# Nanobody design review: a MarR-type target

The binder covers a mostly helical surface of an HTH marR-type domain-containing protein from Betaproteobacteria. That surface mixes aliphatic and aromatic side chains with polar and charged ones, and takes in a few loop residues.

Target sequence: MRSSILRMRNNSSPDAASTGPTGKHSPRLFNLLSQARQNLFRSADAVFTSELGYSGTQVVALFVLKSEEGCQLKDLGRLLQLKNSAVTGLVSRMEENGLIVRGQSALDARAGSLQLSPRGQQVLAAALPVLDSLNAQLKHGFSEEELAVVARFLIHAAGLRFHQDHPPSTTPQEQDHAST

Starting nanobody (VHH, 126 residues): EVQLVESGGGLVQAGGSLRLFCAASGFTSSDNMDAWLRQAPGKRREWVADITDKGTTHYADSVKDRFTISRDNAKNTVSLQMNSLKPEDTAIYFCARFDLDDSFISIFVARNNIYWGQGTQVTVSS

Modelled complex:
């Protein structure tokens, strides 16, 4: 148990620099993907908090609501990939912050629908240059050719299904037969 | 609605040529990469060629110097010129588009940045 943990920690350093051109020099791609997503989320959240005074999740929810105004709480949760309890907490905080308003009474067929407030619209507009900056920083130091290679790998990974008894079902709509 | 439609597939003799087309519609992003992939019977899908909206290209070793990917940004089309075709080029060919103008928003919103066509059959007979 403890030696396995120590081995995992030691492996993060050698993967970056020291292993040979076969598997030994290969980056640890599963870990890198996980770390990149987690760190980008956390770093963007810190930037939105410092620049706008709101969490990254609240800012992104404003963007979703702008395009899906009037949607239900369940729809927002699905679009943000949040569980029901998490999206309920998010919406409550956004209401407390004056960013959104809810639908009216239980007699309203749109009860629970979510709409941007004027303050929410102002915050959304202020977020645009912050988003532009984050995108530019993400791509900084990499050529178009290098980013195309990264995109090719990520698309491969997104469609990859590890070996099972059946062909990959998560790859894009492959048709073995011309039924159309 | 966002759509990719392949065309130009068919039966061709070994040594022959064929040109595939992929028509893209409904996209609002200009910063993207288009690709051709193929899947032969019983094999995994493989990368064939890709091109960015700026014209940067990459080719799989197996098709290098025989295939040429090109893109017409004004018509929103991408094509694959396939020369010196071999029986092992027999596959279903898929067009794909990847939205490179990605903000971190896509981490939060359930948006698909990867779009696929339905595929077109290419059969090379000996």
């Amino acid at each position: 148990m403890r030696s396995s943990i120590l081995r995992m920690r030691n492996n993060s350093s050698p993967d970056a620099a020291s292993t040979g051109p076969t598997g030994k020099h290969s980056p640890r791609l599963f870990n890198l993907l996980s770390q990149a997503r987690q760190n980008l989320f956390r770093s963007a959240d810190a930037v939105f908090t410092s620049e706008l005074g709101y969490s990254g999740t609240q800012v992104v929810a404003l963007f979703v609501l702008k395009s899906e105004e009037g949607c239900q709480l369940k729809d927002l949760g699905r679009l943000l990939q949040l569980k029901n309890s998490a999206v309920t907490g998010l919406v409550s905080r956004m209401e407390e912050n004056g960013l959104i308003v809810r639908g009216q009474s239980a007699l309203d067929a749109r009860a629970g629908s979510l709409q941007l407030s004027p303050r929410g619209q102002q915050v959304l507009a202020a977020a645009l240059p912050v988003l532009d900056s984050l995108n530019a920083q993400l791509k900084h130091g990499f050529s178009e050719e290098e980013l195309a290679v990264v995109a090719r790998f990520l698309i491969h990974a997104a469609g990859l299904r590890f070996h099972q008894d059946h062909p990959p079902s998560t790859t894009p709509q492959e048709q073995d037969h011309a039924s159309t | 609605e966002v759509q990719l439609v392949e065309s130009g597939g068919g039966l061709v003799q070994a040594g022959g040529s064929l040109r595939l087309f992929c028509a893209a519609s409904g996209f609002t992003s200009s910063d993207n990469m288009d690709a051709w992939l193929r899947q032969a019977p019983g094999k995994r899908r493989e990368w064939v060629a890709d091109i960015t909206d700026k014209g940067t290209t990459h080719y799989a070793d197996s098709v290098k110097d025989r295939f040429t990917i090109s893109r017409d940004n004004a018509k929103n089309t991408v094509s694959l010129q396939m020369n010196s075709l071999k029986p092992e080029d027999t596959a279903i060919y898929f067009c794909a588009r990847f939205d490179l103008d990605d903000s971190f928003i896509s981490i939060f919103v359930a948006r698909n940045n990867i779009y696929w066509g339905q595929g077109t059959q290419v059969t090379v007979s000996s």

All structures and binding outcomes here are computed, and none has been measured. Numbering is sequential along each chain, with no antibody scheme. Each variant makes swaps in the current lead, the best binder design so far. At first that is the starting nanobody, which has no reliable modelled pose.

(1) Versus the starting design, F104->I with I107->L is predicted to be the stronger binder. Both swaps are in CDR3, which now has a defined placement. Binder I104 rests against target A44 and L134 and makes a backbone hydrogen bond to N135. Binder L107 meets target L40 and F41, with a backbone hydrogen bond to R37. Aliphatic side chains plausibly suit these nonpolar patches, though neither swap can be credited alone. Both carry forward.

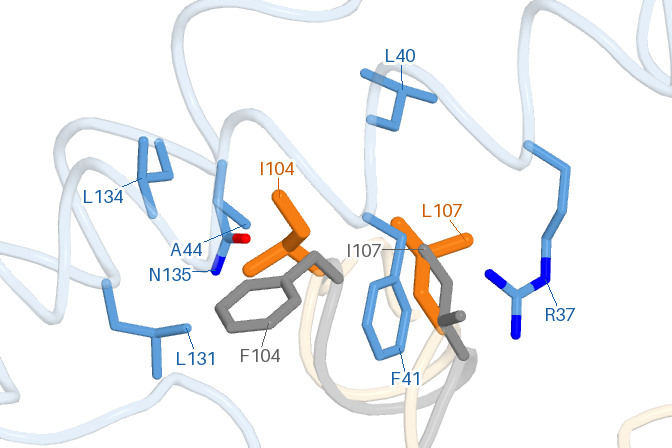
F104->I and I107->L (old side chains gray, new orange) among target R37, L40, F41, A44, L134 and N135 (blue). The close-ups each come from a single predicted structure, whose polar contacts are dashed; some don't hold up in repeat predictions, and the text doesn't count them.

(2) For F108->L with I114->V, both in CDR3, the computed verdict is strongly destabilizing for binding. In the current lead, F108 nestles among target F41, A44, G56, T57 and V60, while I114 only grazes target I155 and A158. The variant cannot be placed reliably. Losing the broad aromatic ring is the likelier cause, and the lead stands.

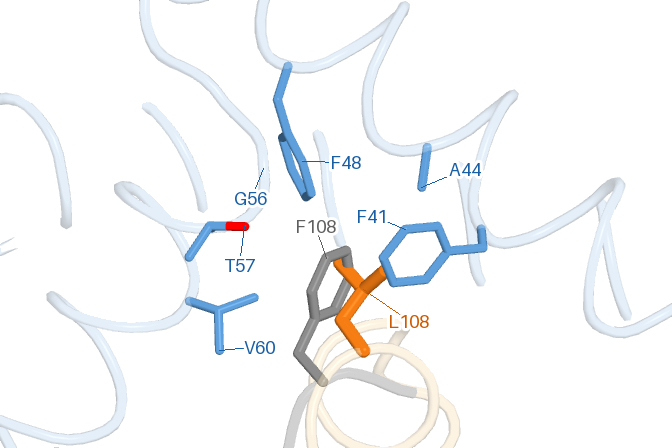
F108->L beside target F41, A44, G56, T57 and V60.

(3) According to the prediction, T52->I with I114->D binds better than the current lead. In CDR2, T52 hardly reaches target A148, whereas I52 lies against E144, perhaps using the nonpolar stem of that glutamate. D114 gives up its predecessor's faint contacts, and binder F108 loses its packing against target A44. The new CDR2 contact may explain the gain, but an indirect effect of D114 remains possible. Both swaps enter the lead.

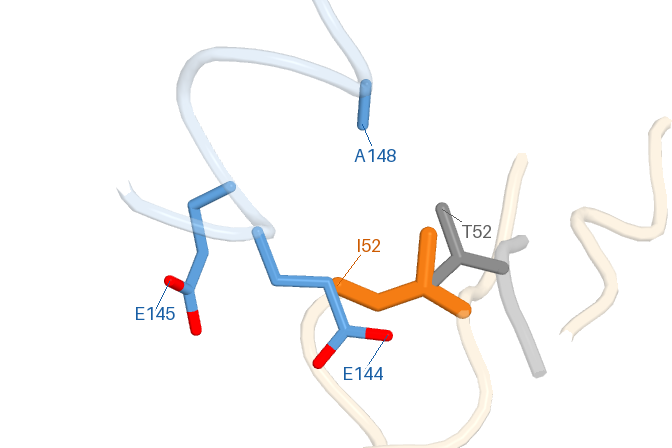
T52->I near target E144, E145 and A148.

(4) The predicted effect of S103->Y with F108->I is highly unfavorable. At CDR3 position 103, light contacts with target L131 and N135 become equally light ones with N135, L138 and L147. Binder I108 retains target F41 but loses G56, T57 and V60. Binder I105 also comes away from target V60, and binder A110 from target Q81. Isoleucine seems unable to fill the ring's place, which may loosen the surrounding loop. Neither swap is kept.

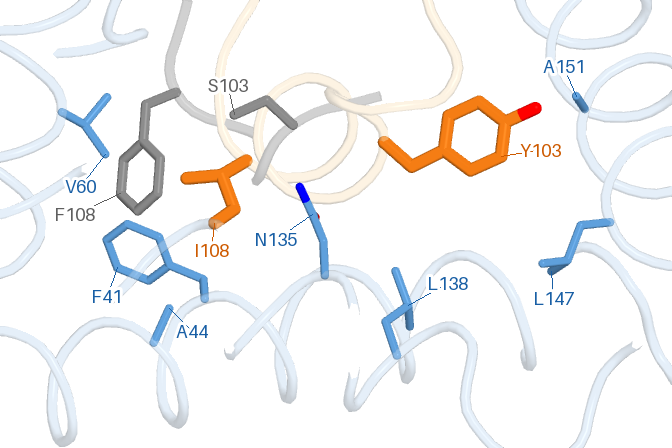
F108->I and S103->Y with target F41, V60, N135, L138 and L147.

(5) The V109->D, A110->Q variant is expected to bind far less avidly than the current lead. In the lead's CDR3, V109 skims target V60, V64, L79, L80 and Q81, while A110 touches Q81 and shares a backbone-to-backbone hydrogen bond with L79. No dependable pose survives the swaps. A carboxylate among largely nonpolar neighbors is a plausible cause, though glutamine may contribute. The lead is unchanged.

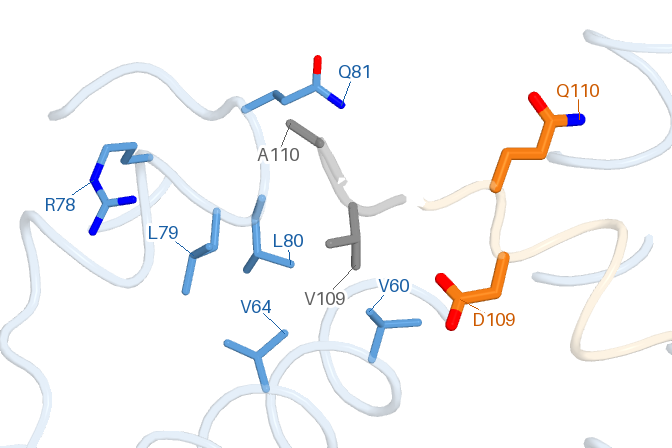
V109->D and A110->Q, overlaid on the earlier design's pose, with target V60, V64, L79, L80 and Q81.

(6) Versus the current lead, L100->V with F108->R is modelled as much the weaker binder. CDR3 position 100 loses marginal contacts with target K139 and A151. Binder R108 still meets target F41, G56 and V60, and forms a salt bridge to D45 and a hydrogen bond to T57. Binder I104 and V109 gain packing, but I104 loses its hydrogen bond to target N135. The new polar bonds may not repay the cost of partly burying a charge. Both swaps are dropped.

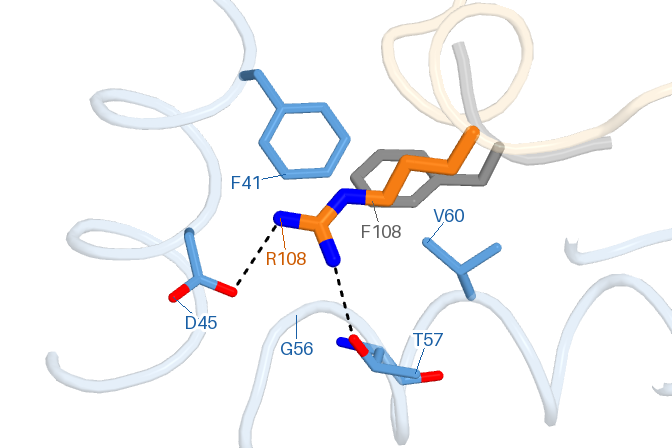
F108->R with target F41, D45, G56, T57 and V60.

(7) L100->Y with I104->L is computed to destabilize binding. Binder Y100 finds no lasting partner, where leucine brushes target K139 and A151. Binder L104 keeps isoleucine's packing on target A44 and L134 and its hydrogen bond to N135. These small contact changes do not explain the decline, and the current lead stays.

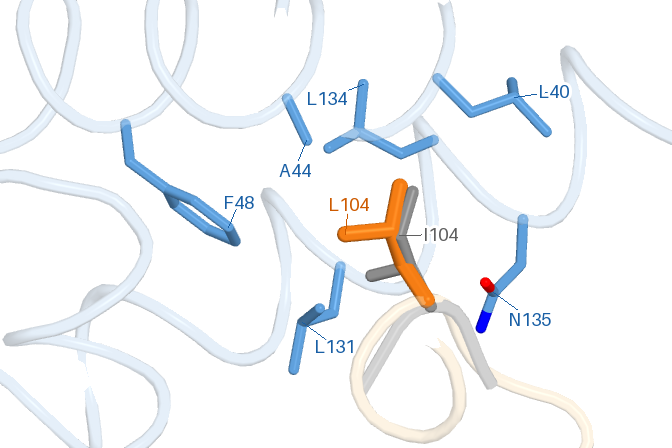
I104->L among target L40, A44, F48, L131, L134 and N135.

(8) In the prediction, I52->L with K54->R binds about as well as the current lead. Both CDR2 positions stay against target E144. Binder L52 adds packing on target A148, and R54 adds a salt bridge to E144. An ion pair competing with water may be worth little, or the swaps may offset each other. Neither is adopted.

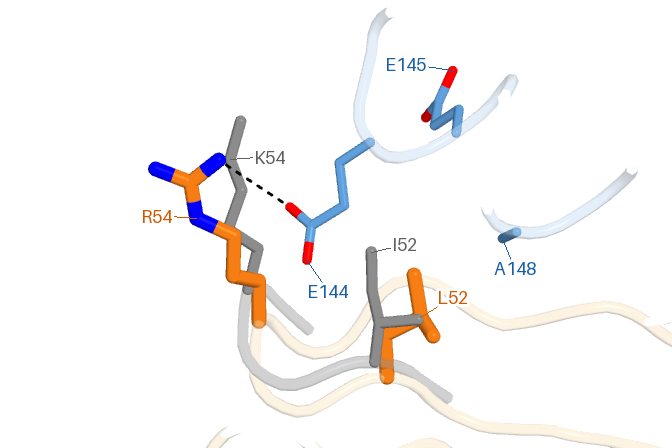
I52->L and K54->R beside target E144, E145 and A148.

(9) The modelled effect of T56->E with I104->L is unfavorable. In CDR2, T56 lightly touches target E145. E56 hydrogen-bonds to that residue's backbone but brings two negative charges close together. Binder L104 keeps isoleucine's contacts and adds target F48 and L131. Repulsion is a reasonable explanation, but L104 also appears in variant 7 and may share the blame. The lead holds.

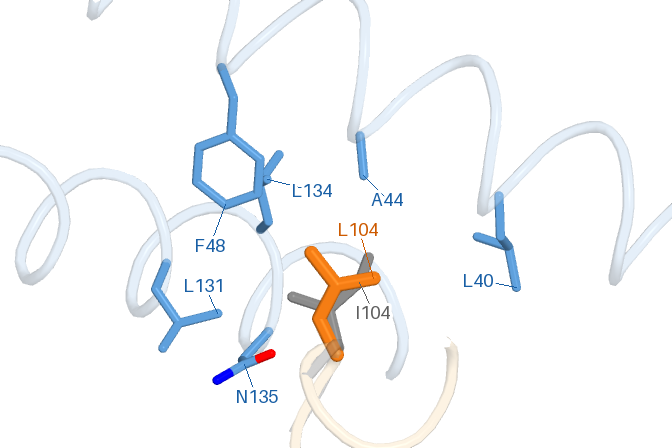
I104->L with target A44, F48, L131, L134 and N135.

(10) The D53->S, A110->R variant is expected to bind more avidly than the current lead. In CDR2, D53 sits just within reach of target E144, while S53 has no persistent contact. Binder R110 preserves alanine's backbone bond to target L79 and its packing on Q81. No new contact at either position accounts for the gain, though removing an acid near E144 may ease repulsion. Both swaps carry forward.

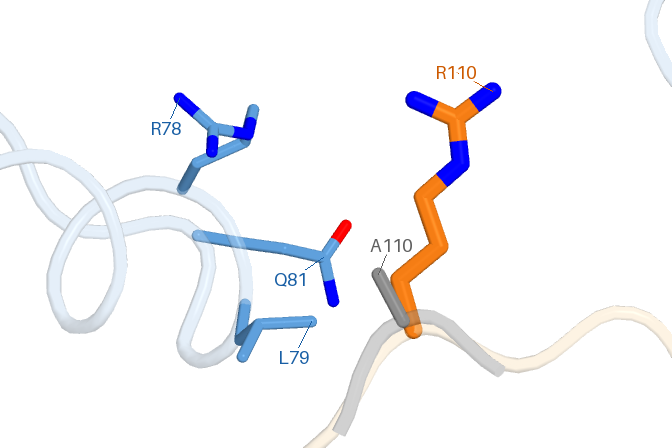
A110->R beside target R78, L79 and Q81.

(11) Versus the current lead, D31->S with D34->M is predicted to be the weaker binder. In CDR1, position 31 trades a glancing contact with target K139 for a hydrogen bond to E144, while position 34 has no stable target contact in either form. CDR2 gains interactions with target E144 and E145, but binder I52 leaves target A148, its partner in the lead. Binder D102 also loses its packing and salt bridge with target K139. The losses seem to outweigh the gains, and neither swap is kept.

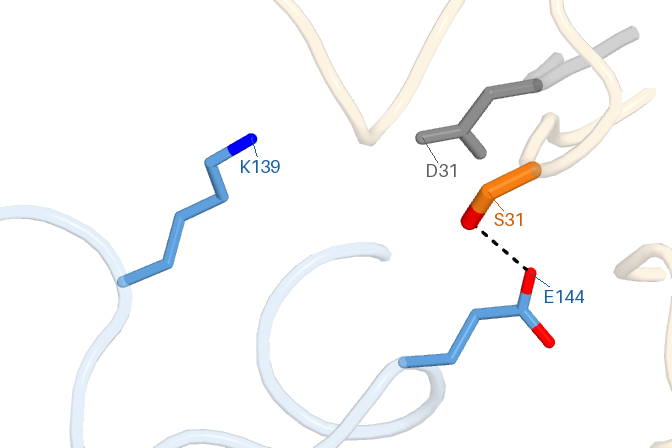
D31->S with target K139 and E144.

(12) For D31->N with F108->H, the computed verdict is strongly destabilizing. Binder N31 grazes target K139 much as aspartate does. H108 holds target F41 and V60 but loses G56 and T57. The link from binder D102 to target K139 breaks, although binder T56 and I104 gain contacts. A smaller, more polar ring appears to be a poor substitute for phenylalanine. The lead stands.

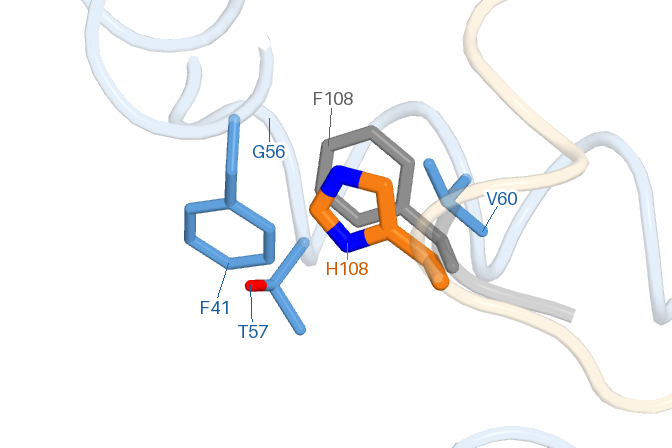
F108->H among target F41, G56, T57 and V60.

(13) According to the prediction, M33->I with I105->L binds worse than the current lead. CDR1 position 33 stays loosely near target A148, A151 and I155 but no longer reaches R152. In CDR3, L105 meets target V60, F63 and L131, as isoleucine does. Elsewhere, binder D102 parts from target K139, and binder F108 from target T57. Altered branching at 105 may nudge the loop. Both swaps are set aside.

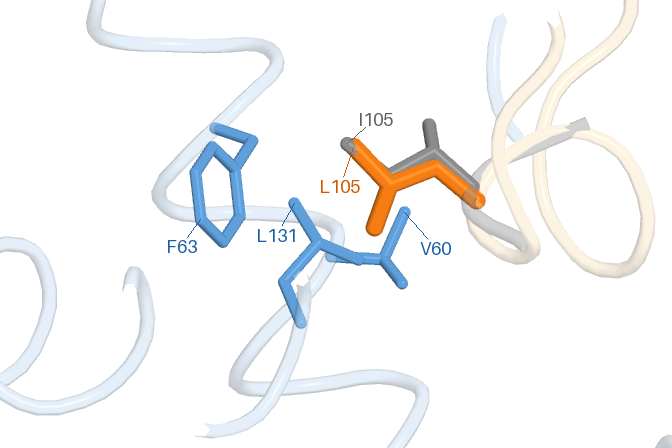
I105->L with target V60, F63 and L131.

(14) The predicted effect of H58->N with I105->L is unfavorable. In CDR2, H58 lies against target R152 and hydrogen-bonds to it, whereas the shorter N58 scarcely reaches it. L105 keeps its partners, yet binder D102 and F108 suffer the same losses as in variant 13. The repetition casts suspicion on leucine without isolating it. The lead is unchanged.

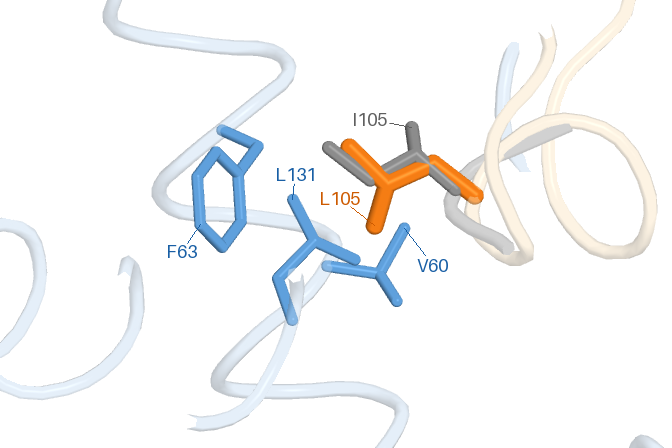
I105->L beside target V60, F63 and L131.

(15) The S103->W, L107->Y variant is expected to bind less avidly than the current lead. Unlike serine, binder W103 packs widely, against target L138, K139, L147, V150 and A151, with a backbone hydrogen bond to N135. Binder Y107 leaves target L40 and F41 to pack and hydrogen-bond with R37. The pose shifts: CDR2 gains contacts with target E144 and E145 but loses A148, binder D31 approaches the like-charged E144, and binder D102 loses K139. The added bulk may displace the binder. Neither swap is kept.

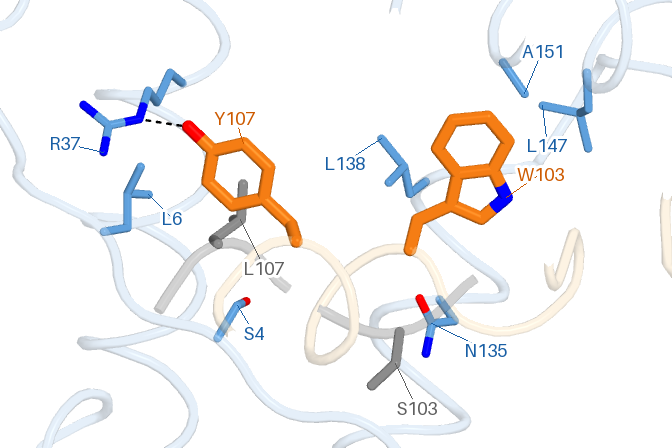
S103->W and L107->Y with target R37, N135, L138, L147 and A151.

(16) Versus the current lead, D50->R with S103->G is predicted to be far the weaker binder. In the lead, CDR2 residue D50 forms a salt bridge with target R152, and S103 only brushes target L131 and N135. The variant has no trustworthy pose. Reversing the charge probably turns attraction into repulsion, and glycine may also slacken CDR3. The lead stays.

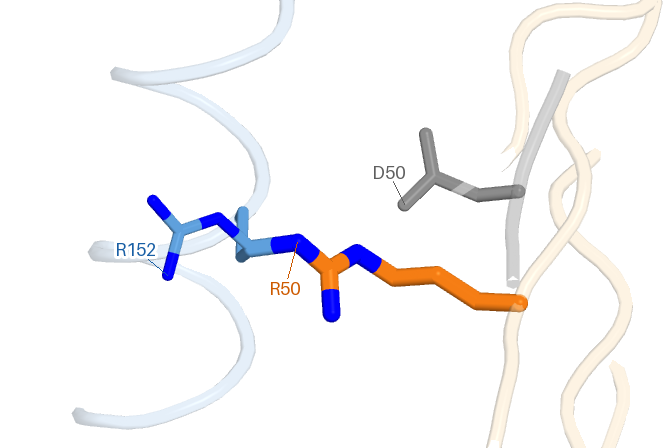
D50->R with target R152.

The best design overall is variant 10, carrying T52->I, D53->S, F104->I, I107->L, A110->R and I114->D. It is predicted to bind far better than the start, with moderate confidence in its modelled interface.

Final sequence: EVQLVESGGGLVQAGGSLRLFCAASGFTSSDNMDAWLRQAPGKRREWVADIISKGTTHYADSVKDRFTISRDNAKNTVSLQMNSLKPEDTAIYFCARFDLDDSIISLFVRRNNDYWGQGTQVTVSS

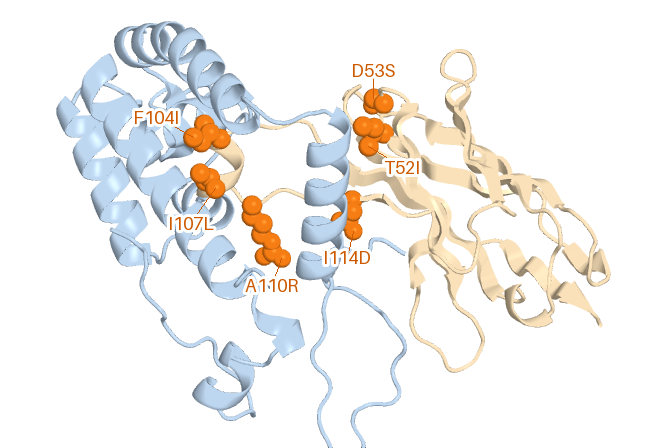
The final complex, with the target pale blue, the binder pale orange and side chains that differ from the start as orange spheres.

The predictions favor a nonpolar stretch of CDR3 with closely matched shapes: binder I104 on target A44 and L134, I105 on V60, F63 and L131, L107 on L40 and F41, and F108 on F41, G56, T57 and V60. Phenylalanine at 108 has the strongest support, since variants with leucine, isoleucine, arginine or histidine there all fare far worse, although each carries a second swap. Backbone hydrogen bonds tie binder I104 to target N135 and binder 110, whether alanine or arginine, to target L79.

Around this core, they favor complementary charges, with binder D50 facing target R152 and binder D102 facing target K139. Binder H58 and framework W47 also flank R152, while W47 and binder F98 cover target I155. Binder I52, K54 and T56 rest on target A148, E144 and E145, respectively.

On the evidence of paired swaps, the predictions disfavor acids near target E144 and E145, an acid at binder 109, a base at 50, leucine at 104 or 105, and bulky aromatics at 103 and 107. Extra contacts alone are a poor guide, because several variants gain them while disturbing existing ones and are predicted to bind more weakly.